Scientist: The target is an MmyB-like transcription regulator ligand binding domain-containing protein from Actinomycetes.

Target sequence: MDELLQQFLDNQAPSPALVTDVAWNVVGYNAPFLDWFPWAAHQANQMRWAFLSPEAREQLVNWEHDWAPSYLGQIRYERARHPKNKALRCLERDILAASSEVRDMWDRREMVEHADGALRRIRLPHHRGREVAVRLVGLRPMRSDRLRLIVLMESPDEPPSGNQPNASRRVP

Starting binder: VDFARLSLEQLFDLADRDPATVLRFAQARPRSPGERVKQGNAAGHFVHYGSPDARRAAREVLRQ

The predicted pose of the binder on its target:
């Protein structure tokens, strides 16, 4: 991975940041991302984790409404843009074969297109199960259409109170 | 211990009570992609809450 791209990821701290290829294979990440999602260390696939790992539903709060339809819509979109990409074809096949629930969502086309920056919640088991509200920002490097950058921007989901333990990182 | 059946909460509770057993699991050769994800999560727990030796071992697991 490009050294400047890694520096950009690192500069997003404290926001978790991830780089994937078109098929969501992990290419790189920053320390906050590894802190929330240790599976990234082993060059996992983000979508395979989201649909095939039971742990994903423990972390992706309201998975069936806030995450799965958006992710399936993104997979369908990328499949249409890259019809000959084998990794995308295998990804679709494997996640649909593994779950009748996911296949039903896919077949009904009940995919919800979330605007970039839609508010979602993630549970952090490594932080004693604390839930955080995030907005996901997707970016593409100007000189590469093979990579995707994803930044998780933490946002409060409660009225400001001034009593948050890590106030230096979050505006209550 | 059947690690495949543990939720993350159960895995972390076990890591607190019996860190040697969970660390051995995290260091073992994974038998499936799902097991590797769980090993990564176990290592992540030790990075936050482990003894100095457990933290070093867990960081090595995450580098592999």
């Amino acid at each position: 991975m490009d050294e400047l791209l890694q520096q950009f990821l690192d500069n997003q701290a404290p926001s978790p940041a991830l780089v994937t290829d078109v098929a969501w294979n992990v290419v790189g990440y920053n320390a906050p991302f590894l802190d929330w999602f240790p599976w990234a260390a082993h060059q996992a696939n983000q979508m395979r984790w989201a649909f095939l790992s039971p742990e994903a539903r423990e972390q992706l709060v309201n998975w069936e409404h806030d995450w799965a339809p958006s992710y399936l819509g993104q997979i369908r979109y990328e499949r249409a843009r890259h019809p000959k990409n084998k990794a995308l074809r295998c990804l679709e096949r494997d996640i649909l074969a593994a779950s009748s629930e996911v296949r039903d969502m896919w077949d009904r086309r009940e995919m919800v297109e979330h605007a970039d920056g839609a508010l979602r919640r993630i549970r952090l088991p490594h932080h004693r199960g604390r839930e955080v509200a995030v907005r996901l920002v997707g970016l593409r490097p100007m000189r590469s259409d093979r990579l995707r950058l994803i930044v998780l921007m933490e946002s409060p989901d409660e009225p400001p109170s001034g009593n948050q333990p890590n106030a230096s990182r979050r505006v209550p | 211990v059947d690690f495949a059946r543990l939720s993350l909460e159960q895995l972390f509770d076990l890591a607190d009570r019996d860190p040697a057993t969970v660390l051995r699991f995290a260091q073992a050769r994974p038998r499936s992609p799902g097991e590797r994800v769980k090993q990564g999560n176990a290592a992540g727990h030790f990075v936050h809450y482990g003894s100095p030796d457990a933290r070093r071992a867990a960081r090595e697991v995450l580098r592999q």

Every structure and binding outcome here is computed rather than measured.

In the first round, binder L8->A: does predicted binding go up, down or stay flat?

Colleague: Far down, by prediction. In helix 1, L8 rests against target E55, E58 and P125, with a backbone hydrogen bond to E58. The alanine variant has no reliable pose, probably because a methyl group cannot fill leucine's space.

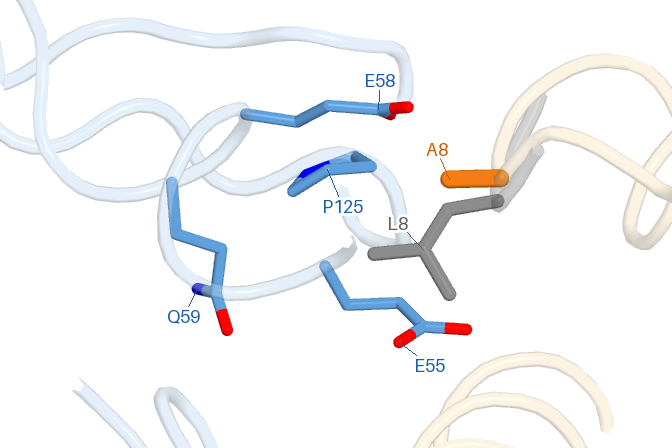
Binder L8->A near target E55, E58 and P125, with the old side chain gray, the new one orange and target residues blue. The close-ups each come from a single predicted structure, whose polar contacts are dashed; only those that persist from model to model count as bonds in the text.

Scientist: What is your verdict on V37->A with Y49->I?

Colleague: Unfavourable; predicted binding falls. In helix 3, V37 touches target W39, while Y49 lies against target H126 and hydrogen-bonds to its backbone. Alanine offers less surface and isoleucine's side chain cannot hydrogen-bond, so either could contribute. The new pose is uncertain.

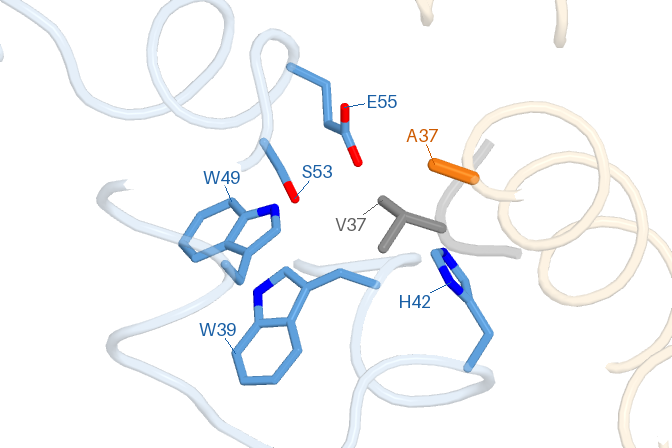
Binder V37->A near target W39 and W49.

Scientist: Is F12->K with H48->L expected to keep, gain or lose binding?

Colleague: Likely to lose a great deal. Binder F12 covers target P125 and H126, and binder H48 hydrogen-bonds to target D35 and H127. Aromatic packing and polar bonding groups are removed together, and no dependable pose remains.

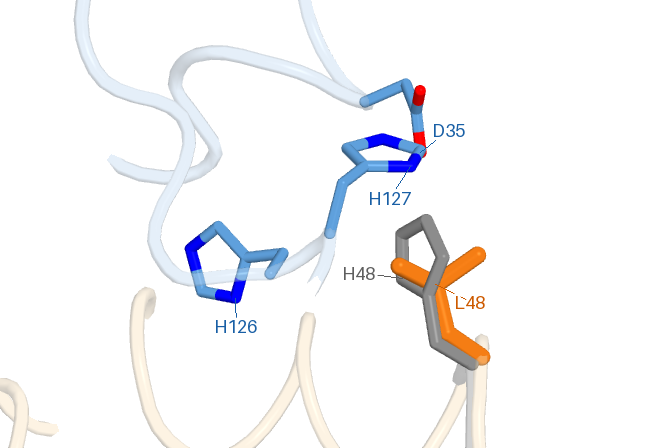
Binder H48->L, overlaid on the earlier pose, near target D35 and H127.

Scientist: Against the baseline, still the starting design, would G40->S be expected to raise or lower binding?

Colleague: Raise it, most likely. Glycine in helix 3 only grazes target P38 and H42; serine presses against P38 and hydrogen-bonds to H42, plausibly filling a small gap. Binder N41 gains a backbone hydrogen bond to target H126, though binder Y49 stops packing there. This becomes the baseline.

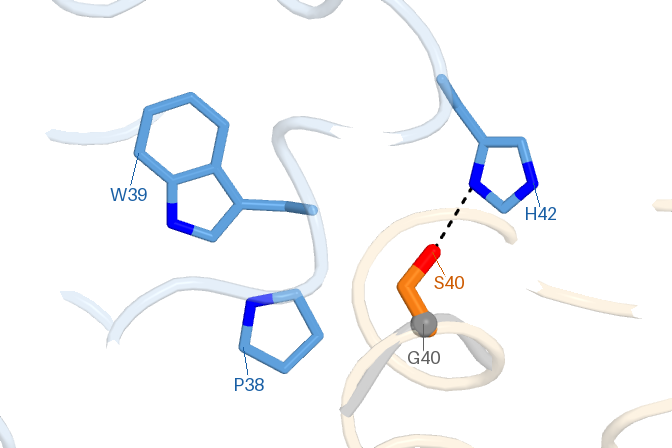
Binder G40->S near target P38 and H42.

Scientist: Up, down or flat for L8->P with S40->M?

Colleague: Sharply down in the prediction, with no settled pose. Proline may distort helix 1 where L8 meets target E58, while methionine lacks the hydroxyl that serine offers target H42. Their effects cannot be separated.

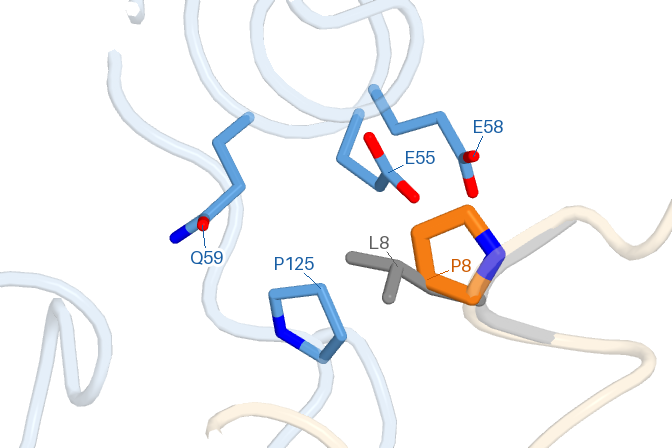
Binder L8->P, overlaid on the earlier pose, near target E55, E58 and P125.

Scientist: How do you judge Y49->H?

Colleague: Neutral; computed binding is about flat. Histidine keeps the hydrogen bond to the backbone of target H126 but drops tyrosine's packing against target R128, suggesting that packing is dispensable. The baseline retains Y49.

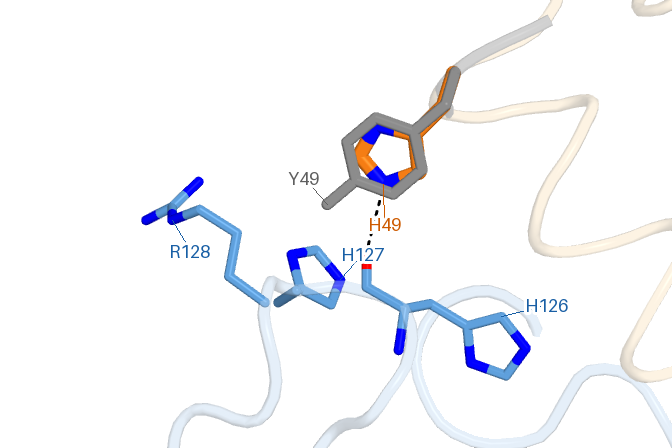
Binder Y49->H near target H126 and R128.

Scientist: Is V37->T with S40->L predicted to keep, gain or lose binding?

Colleague: Likely to lose much of it. Threonine only brushes target W39, where valine packs. Leucine reaches target P38 and W39 but gives up the hydrogen bond to target H42. The added bulk apparently cannot compensate for these losses.

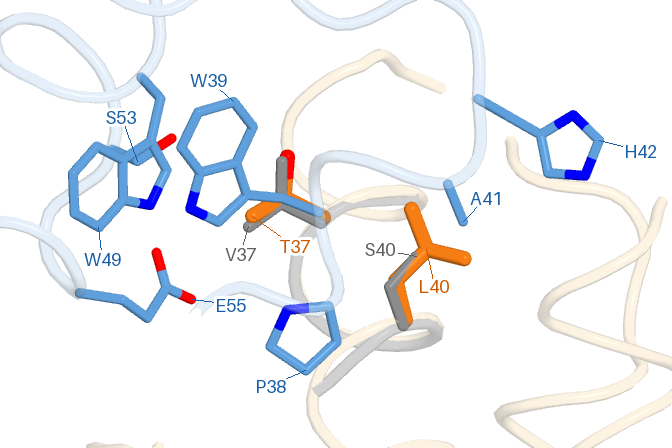
Binder V37->T and S40->L near target P38, W39 and H42.

Scientist: Would N41->S with G44->H raise or lower predicted binding?

Colleague: Lower it greatly, most likely. Binder N41 packs against target H126 and makes a backbone hydrogen bond to it, while binder G44 skims target P38 and H126. Serine may leave a gap and histidine may crowd the interface, but the pose is too uncertain to tell.

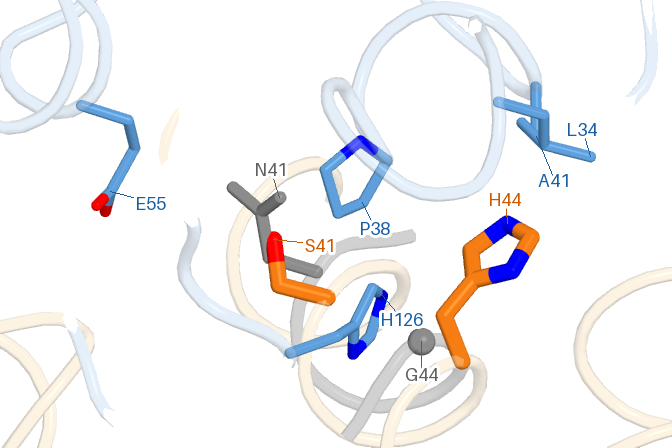
Binder N41->S and G44->H near target P38 and H126.

Scientist: For D16->K, is computed binding up, down or flat?

Colleague: Predicted to go far down. D16 in helix 1 forms a salt bridge with target R128. Lysine would put two positive charges together, which may explain why no convincing pose emerges.

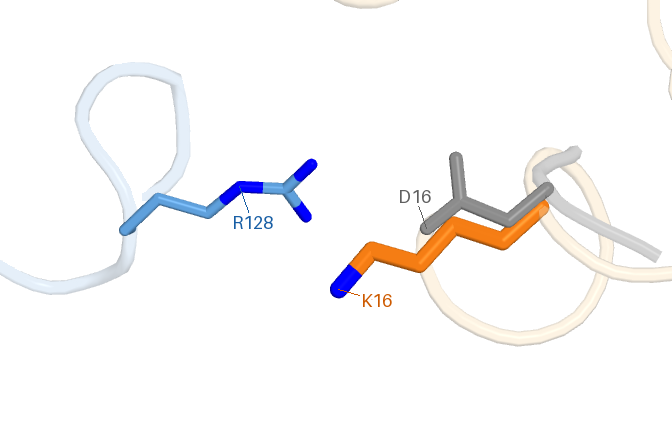
Binder D16->K, overlaid on the earlier pose, near target R128.

Scientist: Your verdict on L8->K with R36->Q?

Colleague: Strongly unfavourable for modelled binding. Lysine puts a charge where leucine packs against target E55, E58 and P125, and glutamine shortens the helix 3 side chain lying against target H42. Despite those nearby acids, the pose is unresolved, and either replacement could be responsible.

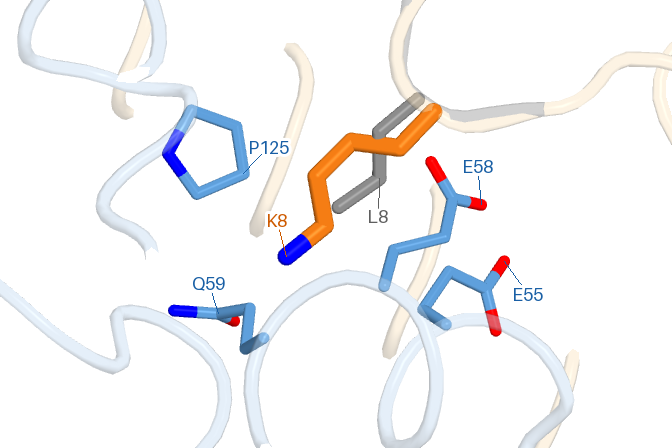
Binder L8->K, overlaid on the earlier pose, near target E55 and E58.

Scientist: Is K38->R with H48->F predicted to keep, gain or lose binding?

Colleague: A large loss is expected, with no clear pose. Binder K38 forms a salt bridge with target E55, and binder H48 hydrogen-bonds to target D35. Arginine keeps the charge but changes shape, while phenylalanine's ring lacks histidine's bonding nitrogens.

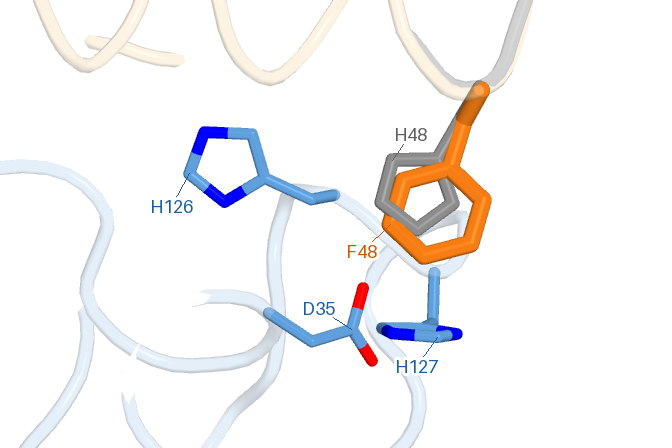
Binder H48->F, overlaid on the earlier pose, near target D35 and H126.

Scientist: Would R36->P with Y49->R raise or lower modelled binding relative to the baseline?

Colleague: Most likely lower it steeply. Binder R36 leans on target H42, and binder Y49 contacts target H126 and R128. Proline could strain helix 3 and arginine could repel R128, though there is no trustworthy pose to support either idea.

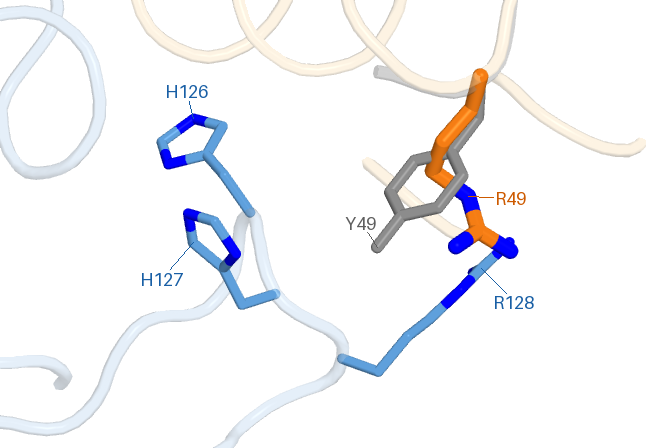
Binder Y49->R, overlaid on the earlier pose, near target H126 and R128.

Scientist: Up, down or flat with Q64->A?

Colleague: About flat, as computed. At the binder's tail, both glutamine and alanine scarcely reach target H42, so there seems little to lose. The baseline keeps Q64.

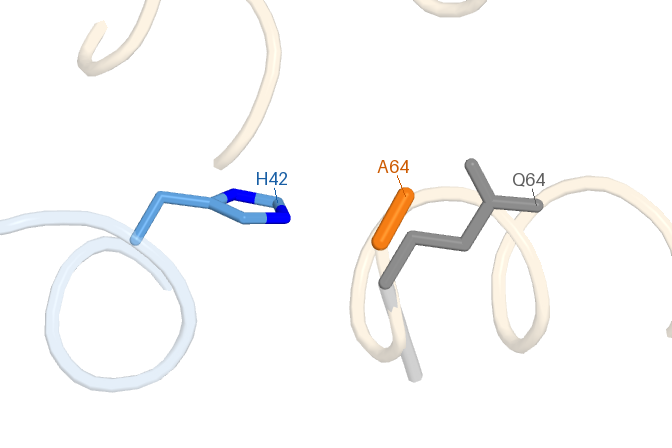
Binder Q64->A near target H42.

Scientist: What verdict does N41->S get alone?

Colleague: Very unfavourable; predicted binding plunges. Asparagine's contacts with target H126 give way to an uncertain pose. This replacement is damaging even without G44->H, perhaps because serine is too short to maintain the packing.

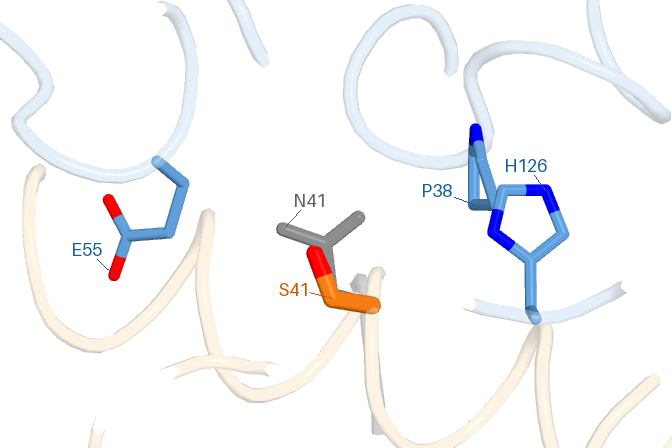
Binder N41->S near target P38, E55 and H126.

Scientist: Is V37->L expected to keep, gain or lose binding?

Colleague: It is expected to lose binding. Leucine meets target W39 as valine does, but binder N41 no longer packs against target H126. The longer side chain may nudge helix 3 out of place.

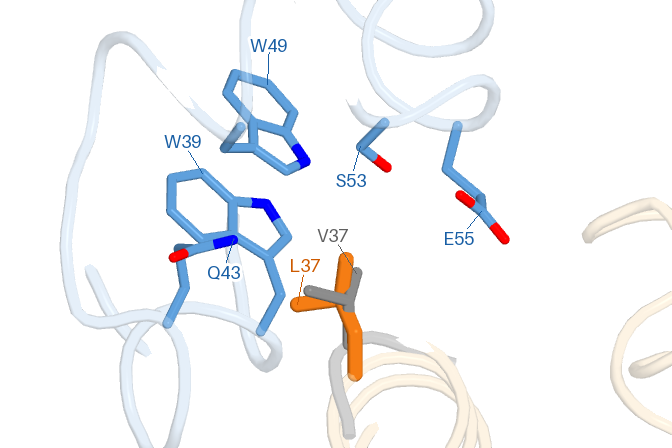
Binder V37->L near target W39 and W49.

Scientist: Would P33->E with Y49->H be expected to raise or lower binding?

Colleague: Raise it, most likely. P33 in helix 3 has no consistent target contact, whereas glutamate packs against target R48 and forms a salt bridge with it. Histidine here preserves tyrosine's contacts with target H126 and R128, and binder K38 gains packing against target E55. Since Y49->H alone is neutral, the new charge pair probably drives the gain. Both replacements enter the baseline.

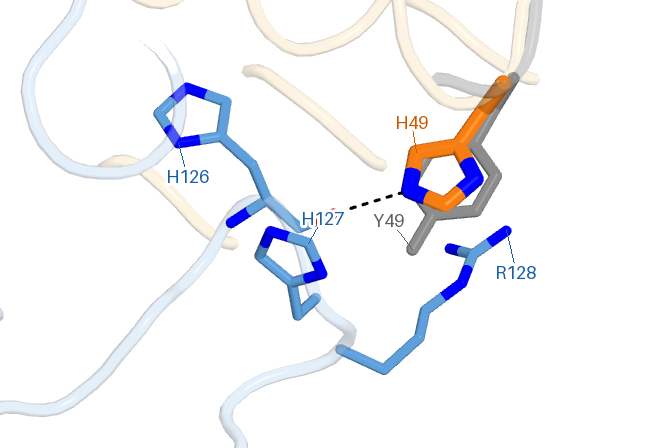
Binder Y49->H near target H126 and R128.

Scientist: And K38->R by itself: up, down or flat?

Colleague: Down, by prediction. Arginine keeps the salt bridge to target E55 but loses lysine's packing there. Binder N41 gains a hydrogen bond to E55 and stops packing against target H126. Shape appears to matter alongside charge.

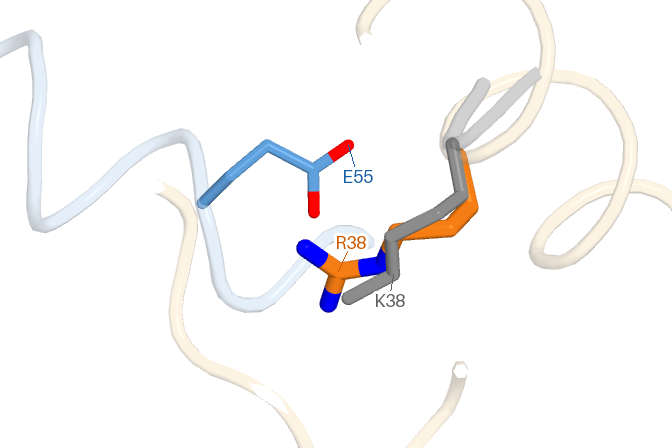
Binder K38->R near target E55.

Scientist: What is the verdict on N41->Y?

Colleague: Highly favourable; predicted binding rises greatly. Where asparagine contacts target H126, tyrosine nestles among target P38, W39, E55, Q59 and P125 and hydrogen-bonds to target W49 and Q59. Its ring seems to fill a pocket, with its hydroxyl reaching polar partners. Binder S40 trades its hydrogen bond to target H42 for one to the backbone of target W39. This is the new baseline.

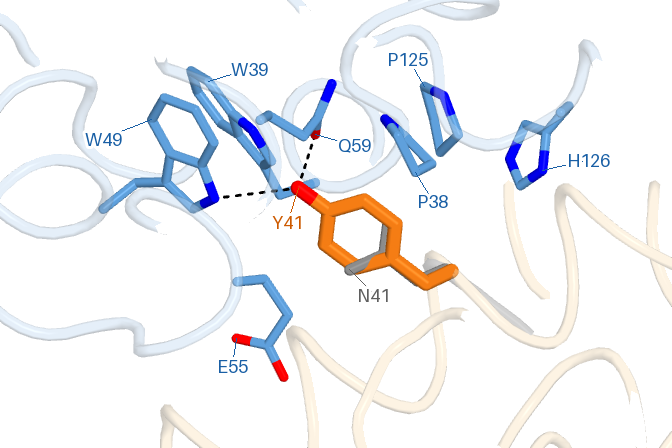
Binder N41->Y near target P38, W39, W49, Q59 and P125.

Scientist: Is S40->T expected to keep, gain or lose binding?

Colleague: Likely to keep it. Threonine preserves serine's packing against target P38 and its hydrogen bond to the backbone of target W39. Extra packing against W39 brings no clear benefit, so S40 stays.

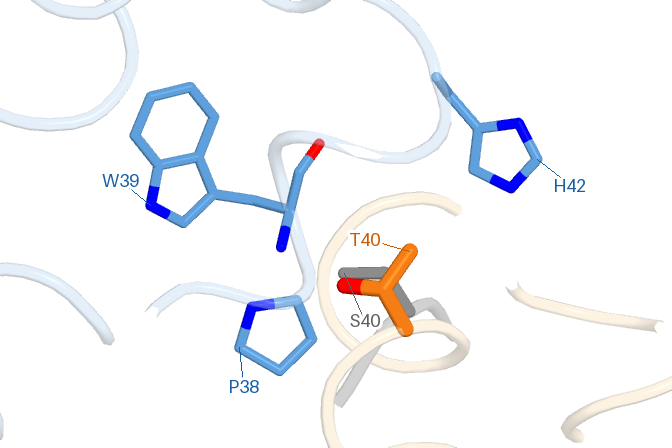
Binder S40->T near target P38 and W39.

Scientist: Which design ranks best overall?

Colleague: The one carrying P33->E, G40->S, N41->Y and Y49->H. It is predicted to bind far better than the start, with a confidently modelled interface.

Its sequence: VDFARLSLEQLFDLADRDPATVLRFAQARPRSEGERVKQSYAAGHFVHHGSPDARRAAREVLRQ

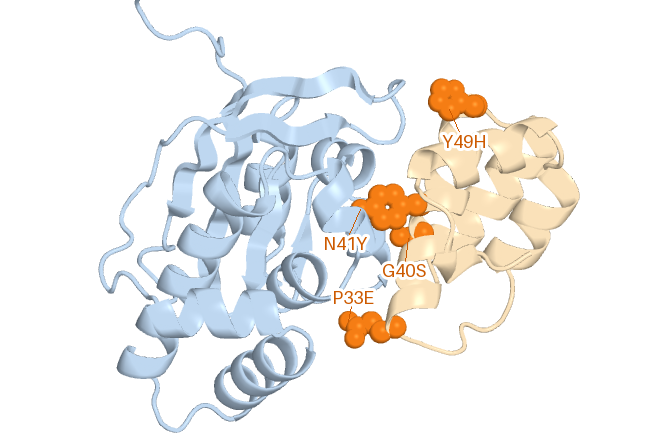
The whole final complex, with the target pale blue, the binder pale orange and side chains that differ from the start as orange spheres.

Scientist: What does this target want from a binder?

Colleague: The predictions favor an interface built around helix 3, with tyrosine at binder position 41 packing against target P38 and W39 and bonding to target W49 and Q59. Beside it, they favor a compact valine at binder position 37 and a small hydroxyl side chain, serine or threonine, at 40.

They also favor complementary charges: binder E33 for target R48, binder K38 for target E55, and binder D16 rather than lysine, although its bridge to target R128 is not among the final contacts. Binder L8 supplies hydrophobic packing from helix 1, and position 49 accepts tyrosine or histidine to bond with the backbone of target H126. The binder's aromatic F12, long R36 and hydrogen-bonding H48 look worth keeping, though that evidence comes only from paired replacements.

On the binder, the predictions argue against shrinking positions 8 or 41, reversing the charge at 16, or assuming that similar side chains are interchangeable: even V37->L and K38->R reduce expected binding.